Scientist: This site on the SecC motif-containing protein from Thiomicrospira mixes oily side chains with many acidic ones. How does a nanobody cover the first kind without stranding the second away from water?

Target sequence: MNPNTATTPEELMRSRYAAFERKDFDYLVMTETNPEPMDADTKVWLASLTWCRLEIISAQGQQVEFNAYHLEQGVPYCLHERSDFVQNAQGQWLYDKGEVERIKLTIGRNDPCICQSGKKFKKCCGA

Starting nanobody: QVQLQESGGGLVQAGGSLRLSCAASGRTSSIAHMGWFRQAPGKEREFVAAVSFISGSTYNADSVKGRFTISRDNAKNTVSLQMNSLKPEDTAVYYCAATNHMLRFSSSIDYWGQGTQVTVSS

This is the structural model for those sequences.
Amino acid sequence: MNPNTATTPEELMRSRYAAFERKDFDYLVMTETNPEPMDADTKVWLASLTWCRLEIISAQGQQVEFNAYHLEQGVPYCLHERSDFVQNAQGQWLYDKGEVERIKLTIGRNDPCICQSGKKFKKCCGA
Amino acid sequence: QVQLQESGGGLVQAGGSLRLSCAASGRTSSIAHMGWFRQAPGKEREFVAAVSFISGSTYNADSVKGRFTISRDNAKNTVSLQMNSLKPEDTAVYYCAATNHMLRFSSSIDYWGQGTQVTVSS
Repeated sequence: MNPNTATTPEELMRSRYAAFERKDFDYLVMTETNPEPMDADTKVWLASLTWCRLEIISAQGQQVEFNAYHLEQGVPYCLHERSDFVQNAQGQWLYDKGEVERIKLTIGRNDPCICQSGKKFKKCCGA
Repeated sequence: QVQLQESGGGLVQAGGSLRLSCAASGRTSSIAHMGWFRQAPGKEREFVAAVSFISGSTYNADSVKGRFTISRDNAKNTVSLQMNSLKPEDTAVYYCAATNHMLRFSSSIDYWGQGTQVTVSS
């Protein structure tokens, strides 16, 4: 199991994004303030996503605001969240809660890819 | 911040149907899931069904699968629970619930409604 070594809320958020990418759901549960098991249907849904890019908008105090770009069945979305983080008694940073919104994106096949690789969408995340 | 208002409860005979609705008001843009719990007299509150506003996926407790269907109307910030083939053991106060949590519903409730009584007579 990957340990939680984050020293800031932003480091924790970046490590959680990496866990989304590798589908390490146990890490996601372990790094929350209330580490209850994830619903099986939620795991299936998350496993069906392709994550393209994490964009940190701000990281101040105990908050991180970010965009997480992804595909669901080839359709591009932006997941926007303002997340709150807290430390437990051992000083470990944990995800507490967030204000989440998911927006379906309109992106053309020949537009620059949302992952910022410099490739066209159709030749990169949209392939 | 978010207020939840249930409607549609009442008395129904076993085998009958009932449709519950829950309207959310206030800061509804942050809601990630909405759904229903129920509490029968002398029992703990239990999860019934939920819908993700993020994925559109629905989730049902085993005891209601095939009988209850949850749906949403994002334009009205409303969820509905269609309850078919009702049994006396479905008698309970039904609570609308909502959470801002992206990944979980049943263990991370941020907002509760006041409850609406459903009574199924034999």

Colleague: We can follow that through predictions, numbering each chain sequentially rather than by an antibody scheme. All structures and binding effects here are computed and would need experimental confirmation.

Scientist: In the binder's CDR3, N100 grazes target G98 and V100. What happens to binding with N100Y?

Colleague: Predicted binding improves, making this the current lead. The tyrosine finds no steady partner, so the contacts don't explain the gain.

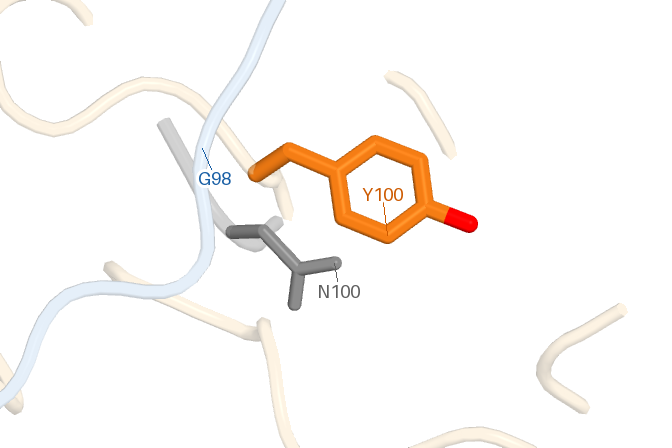
N100Y near target G98, with the old side chain gray, the new one orange and the target blue. Only one of the repeated predictions is pictured each time, with dashes for its possible hydrogen bonds; a bond that most other predictions lack is treated as absent in the text.

Scientist: Binder L103 rests against target F20 and M38, while binder S108 has no lasting contact. Keep or cut L103W/S108D?

Colleague: Keep; modelled binding improves. The tryptophan spans target F20, L28, E32, M38 and T42, and the aspartate hydrogen-bonds to target N34. The larger ring probably fills this mostly oily patch better, though either mutation could contribute.

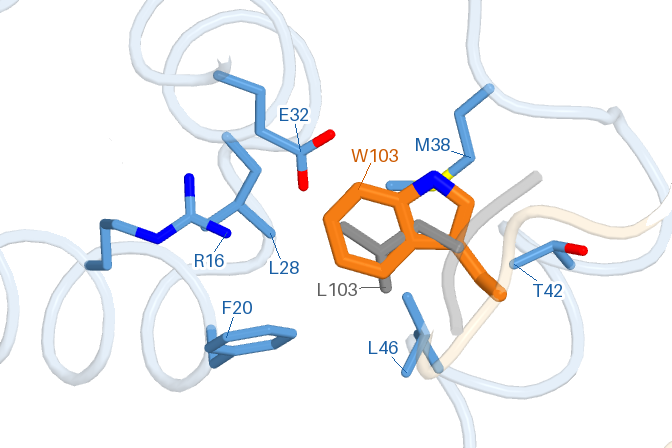
L103W among target F20, L28, E32, M38 and T42.

Scientist: Binder S107 hydrogen-bonds to target N34 and E36. Is the S107N design tighter or looser than the current lead?

Colleague: Neither, by prediction, so serine stays. Asparagine only brushes that target loop, and the binder shifts, trading contacts elsewhere in ways that may cancel out.

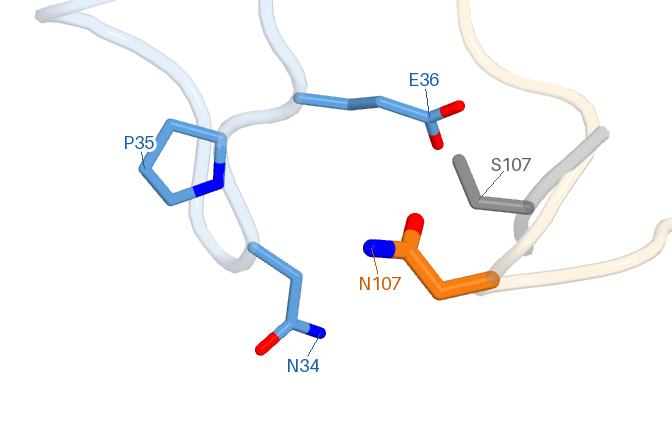
S107N beside target N34, P35 and E36.

Scientist: In CDR2, I54 touches target W45, V100 and R102, with a backbone hydrogen bond to the last. Would I54W outcompete the current lead?

Colleague: It is predicted to, and it takes over. The backbone bond goes, but tryptophan retains those neighbours and reaches target L79, plausibly burying more nonpolar surface.

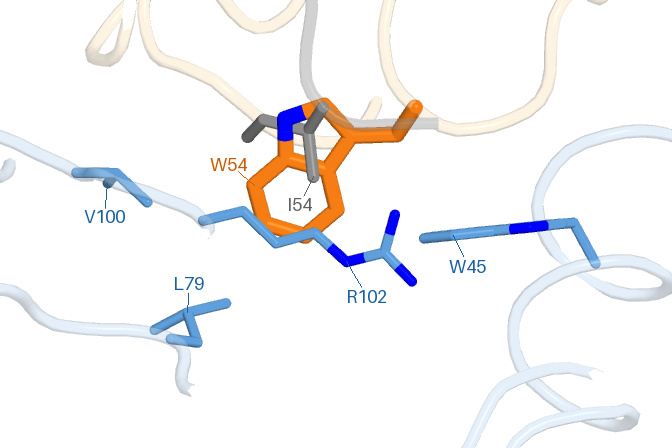
I54W with target W45, L79, V100 and R102.

Scientist: Binder S55 lies against target W45, and binder S57 skims target D41. Should I expect S55N/S57W to leave binding intact?

Colleague: Expect it to get far worse, so both serines stay. Both new residues meet target W45, and the tryptophan also meets D41, but binder Y59 loses its hydrogen bond to target D39. The added bulk may disturb how CDR2 sits.

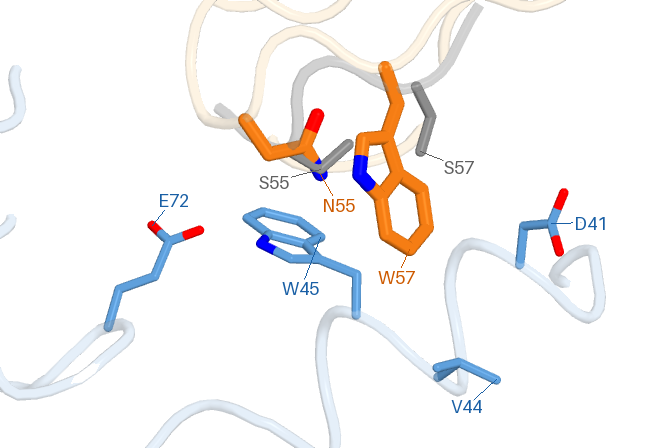
S55N/S57W near target D41, V44, W45 and E72.

Scientist: Binder Y100 now lies along target G98 and E99. What happens with the reversal, Y100N?

Colleague: Computed binding improves, and asparagine returns to the current lead. It hydrogen-bonds to the backbone of target V100, which suits a small amide beside a strand. Since tyrosine wins the earlier comparison, the preference probably depends on the intervening mutations.

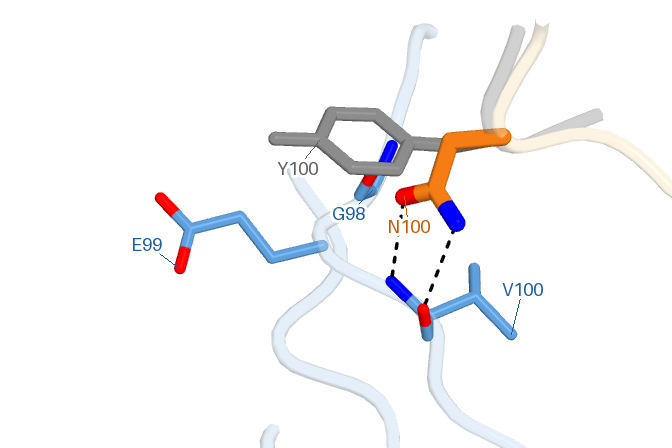
Y100N alongside target G98, E99 and V100.

Scientist: Besides that bond from N100, binder S55 touches target W45 and binder Y59 hydrogen-bonds to target D39. Your call on S55V/Y59V/N100H?

Colleague: Cut; predicted binding worsens. Binder V55 adds contact with target D41, but V59 loses touch, and histidine meets target V100 without bonding. The lost hydrogen bonds are plausible causes, though the blame can't be divided.

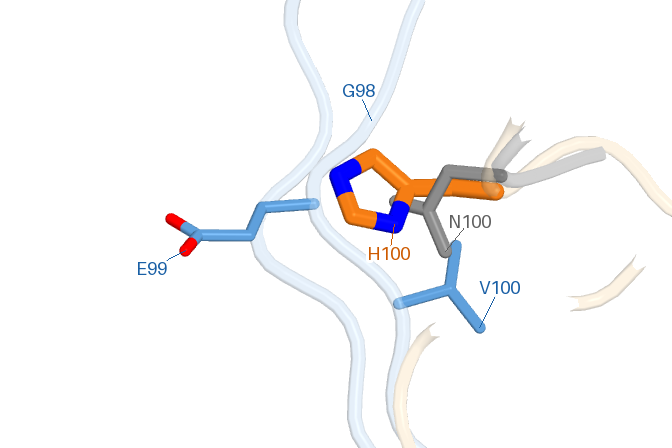
N100H next to target G98, E99 and V100.

Scientist: Binder S106, in CDR3, just reaches target E36. Is S106R tighter or looser?

Colleague: Neither; modelled affinity is about level, and the current lead stands. Arginine makes a salt bridge with target D39 and a backbone hydrogen bond to E36. Binder Y59 loses its own bond to D39, perhaps offsetting the gain.

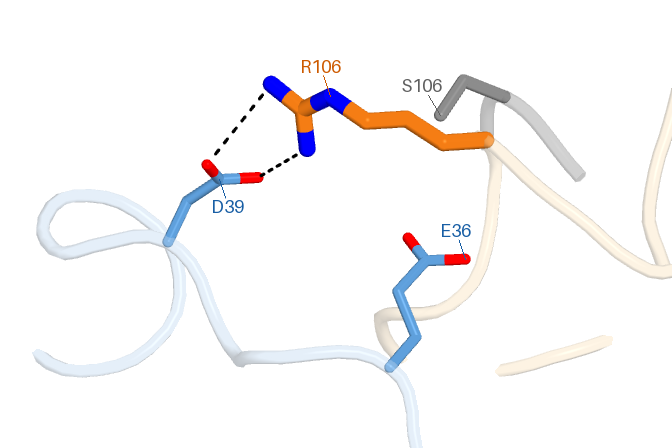
S106R with target E36 and D39.

Scientist: Binder W103 now contacts target L28, V29, E32, M38 and T42, and hydrogen-bonds to the E36 backbone. Would W103L outcompete the current lead?

Colleague: No, it is predicted to lose badly, so tryptophan stays. No reliable binding arrangement emerges to inspect. Leucine serves in the starting design, so the interface may have come to depend on the larger ring.

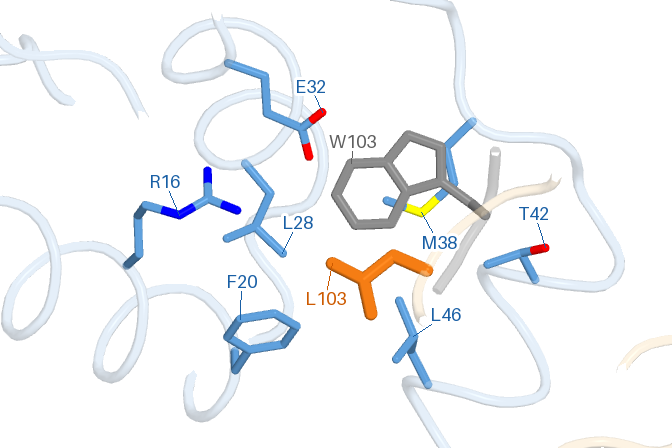
W103L amid target F20, L28, E32, M38 and T42.

Scientist: In CDR1, S30 grazes target V100 and E101. Binder G56 has no steady partner, and S106 skims target E36. Would S30Y/G56D/S106R change binding?

Colleague: For the better, in the predictions, and all three carry forward. Tyrosine lies along target E99, V100 and E101, hydrogen-bonding to E101. Arginine bridges to target D39, while aspartate stays unengaged. Since S106R alone is neutral, tyrosine's coverage of the strand is an attractive explanation, but it isn't isolated.

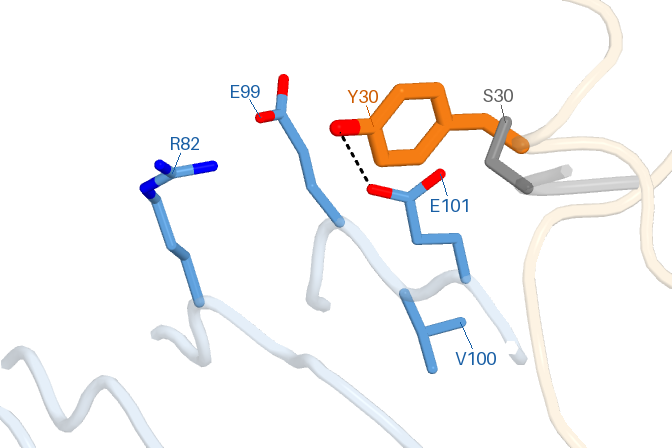
S30Y near target R82, E99, V100 and E101.

Scientist: Binder W103 occupies the patch around target F20 and M38. Binder F105 touches target D39 and bonds through its backbone to E36. What does W103M/F105V do?

Colleague: Predicted binding deteriorates sharply, so the pair is dropped. The binder repositions, with valine taking over much of tryptophan's patch and methionine moving toward target W51 and L79. The smaller side chains apparently can't maintain the earlier fit.

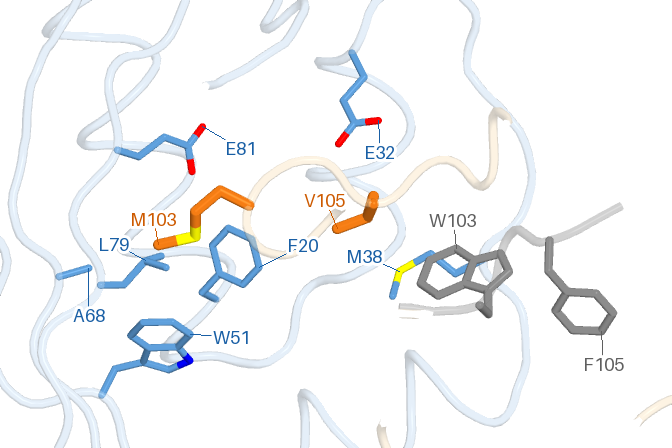
W103M/F105V, with the old binder overlaid on the new pose, near target F20, M38, W51 and L79.

Scientist: Binder S57 only brushes target D41. Is S57G a keep, a cut, or indifferent?

Colleague: Indifferent; computed binding is flat, and serine remains. Glycine makes no stable contact, suggesting that the serine side chain contributes little.

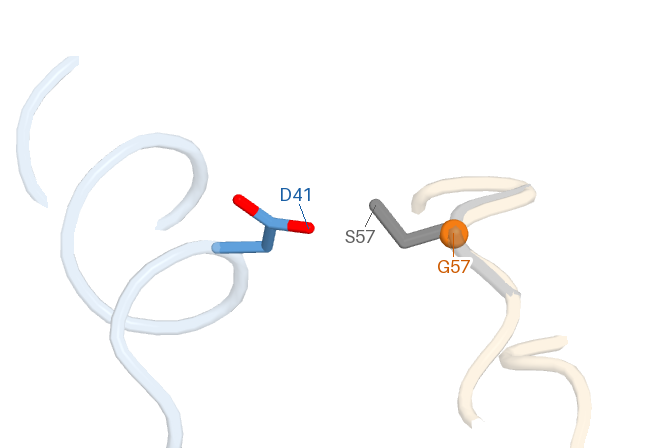
S57G beside target D41.

Scientist: Binder S29 hydrogen-bonds to target E101, S55 touches target W45, and R106 pairs with target D39. Is S29T/S55R/R106K tighter or looser?

Colleague: Looser, by prediction, so it is set aside. Threonine preserves the bond to target E101, and the new arginine bonds to target T42, but lysine lacks the salt bridge. Binder Y59 also loses its bond to T42. Either loss might matter.

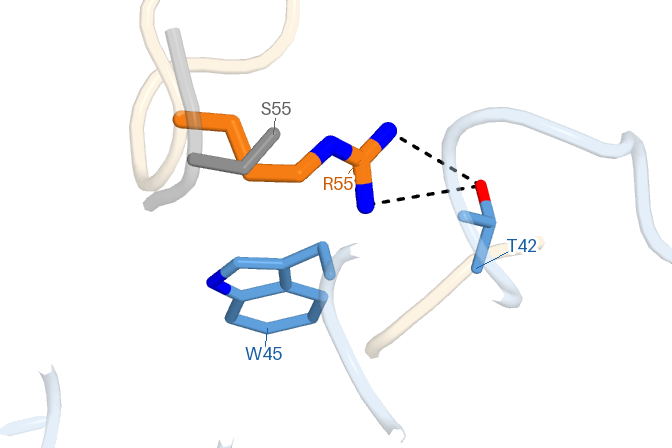
S55R with target T42 and W45.

Scientist: Binder Y59 contacts target D39 and D41 and hydrogen-bonds to T42, while binder H101 bonds to target E32. Would Y59K/H101M outcompete the current lead?

Colleague: No, it is expected to fall far behind, and neither mutation is kept. Its placement is too uncertain to read contacts from. Removing both hydrogen-bonding rings may be responsible.

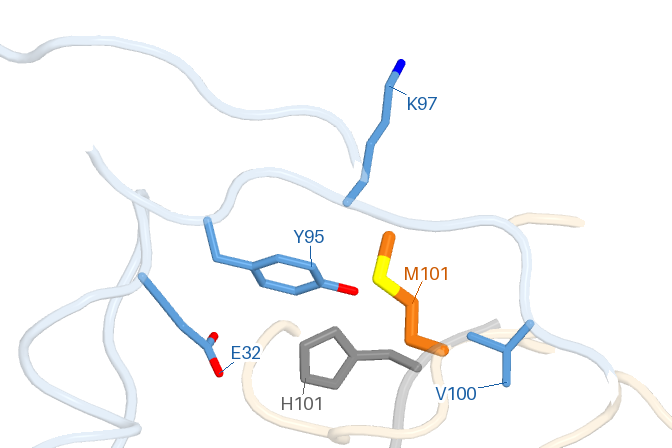
H101M among target E32, Y95, K97 and V100.

Scientist: Binder Y30 bonds to target E101, Y59 bonds to target T42, and M102 nestles against target F20, W51 and L79. Should Y30F/Y59W/M102Q leave binding intact?

Colleague: No, modelled binding becomes much worse, and the current lead stands. Phenylalanine loses the bond to target E101, and tryptophan bonds to target D39 instead of T42. Glutamine bonds to target R16 and E81 but leaves W51 and L79. Burying a polar amide may cost more than those bonds repay, though the mutations aren't separated.

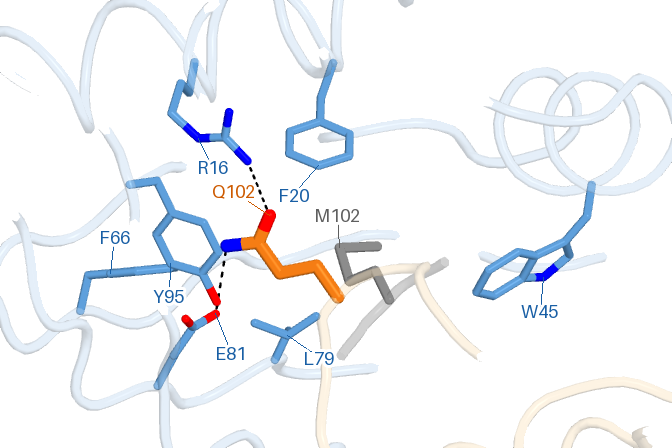
M102Q near target R16, F20, L79 and E81.

Scientist: Binder W54 covers target W45, L79, V100, E101 and R102. What happens with W54K?

Colleague: Predicted binding drops steeply, so tryptophan stays. Lysine retains packing only against target W45 and sits near the positive R102. Lost nonpolar contact and charge repulsion probably both hurt.

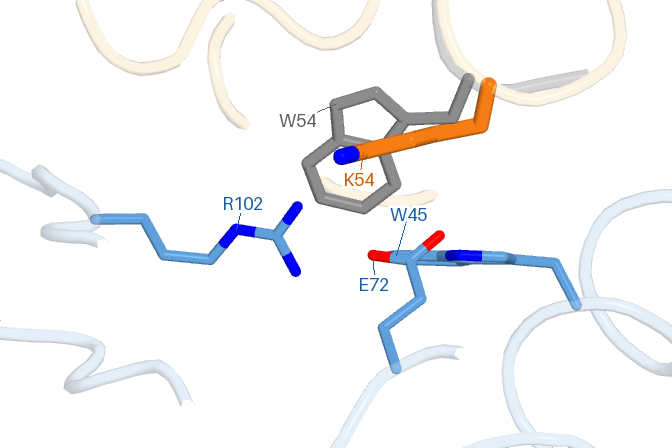
W54K, with the old binder overlaid on the new pose, near target W45, E72 and R102.

Scientist: Which design comes out best overall?

Colleague: The one carrying S30Y/I54W/G56D/L103W/S106R/S108D. It is predicted to bind far better than the start, with a confidently modelled interface.

Final sequence: QVQLQESGGGLVQAGGSLRLSCAASGRTSYIAHMGWFRQAPGKEREFVAAVSFWSDSTYNADSVKGRFTISRDNAKNTVSLQMNSLKPEDTAVYYCAATNHMWRFRSDIDYWGQGTQVTVSS

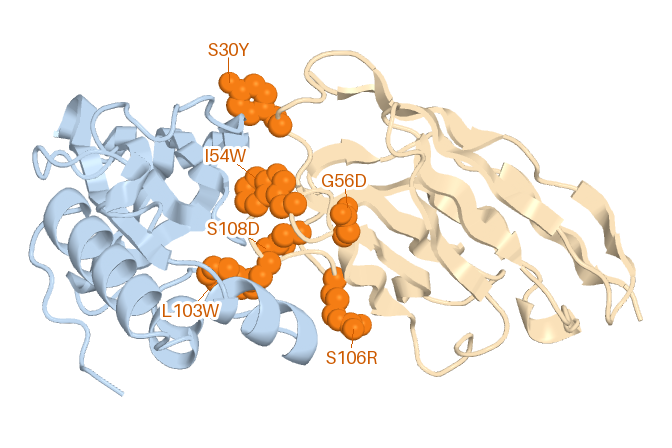
The final complex, with the target pale blue, the binder pale orange and side chains that differ from the start as orange spheres.

Scientist: So what does this target want from a binder?

Colleague: The predictions favor large nonpolar side chains over its oily patches: binder W103 against target F20, L28 and M38, and binder W54 against target W45 and L79. Single mutations support both tryptophans. Support for M102 beside target W51, and Y30 along the target strand, comes only from combined changes.

Around these, the favored design offers hydrogen bonds from binder Y59, N100, H101 and D108, although the preference at 100 depends on context. Binder R106 pairs with an acid, but brings no predicted gain alone.

The predictions argue against shrinking binder W103 or putting lysine at 54 near target R102. More tentatively, they discourage enlarging binder 55 and 57 together, making 102 polar, or disrupting the hydrogen bonds from 59 and 101.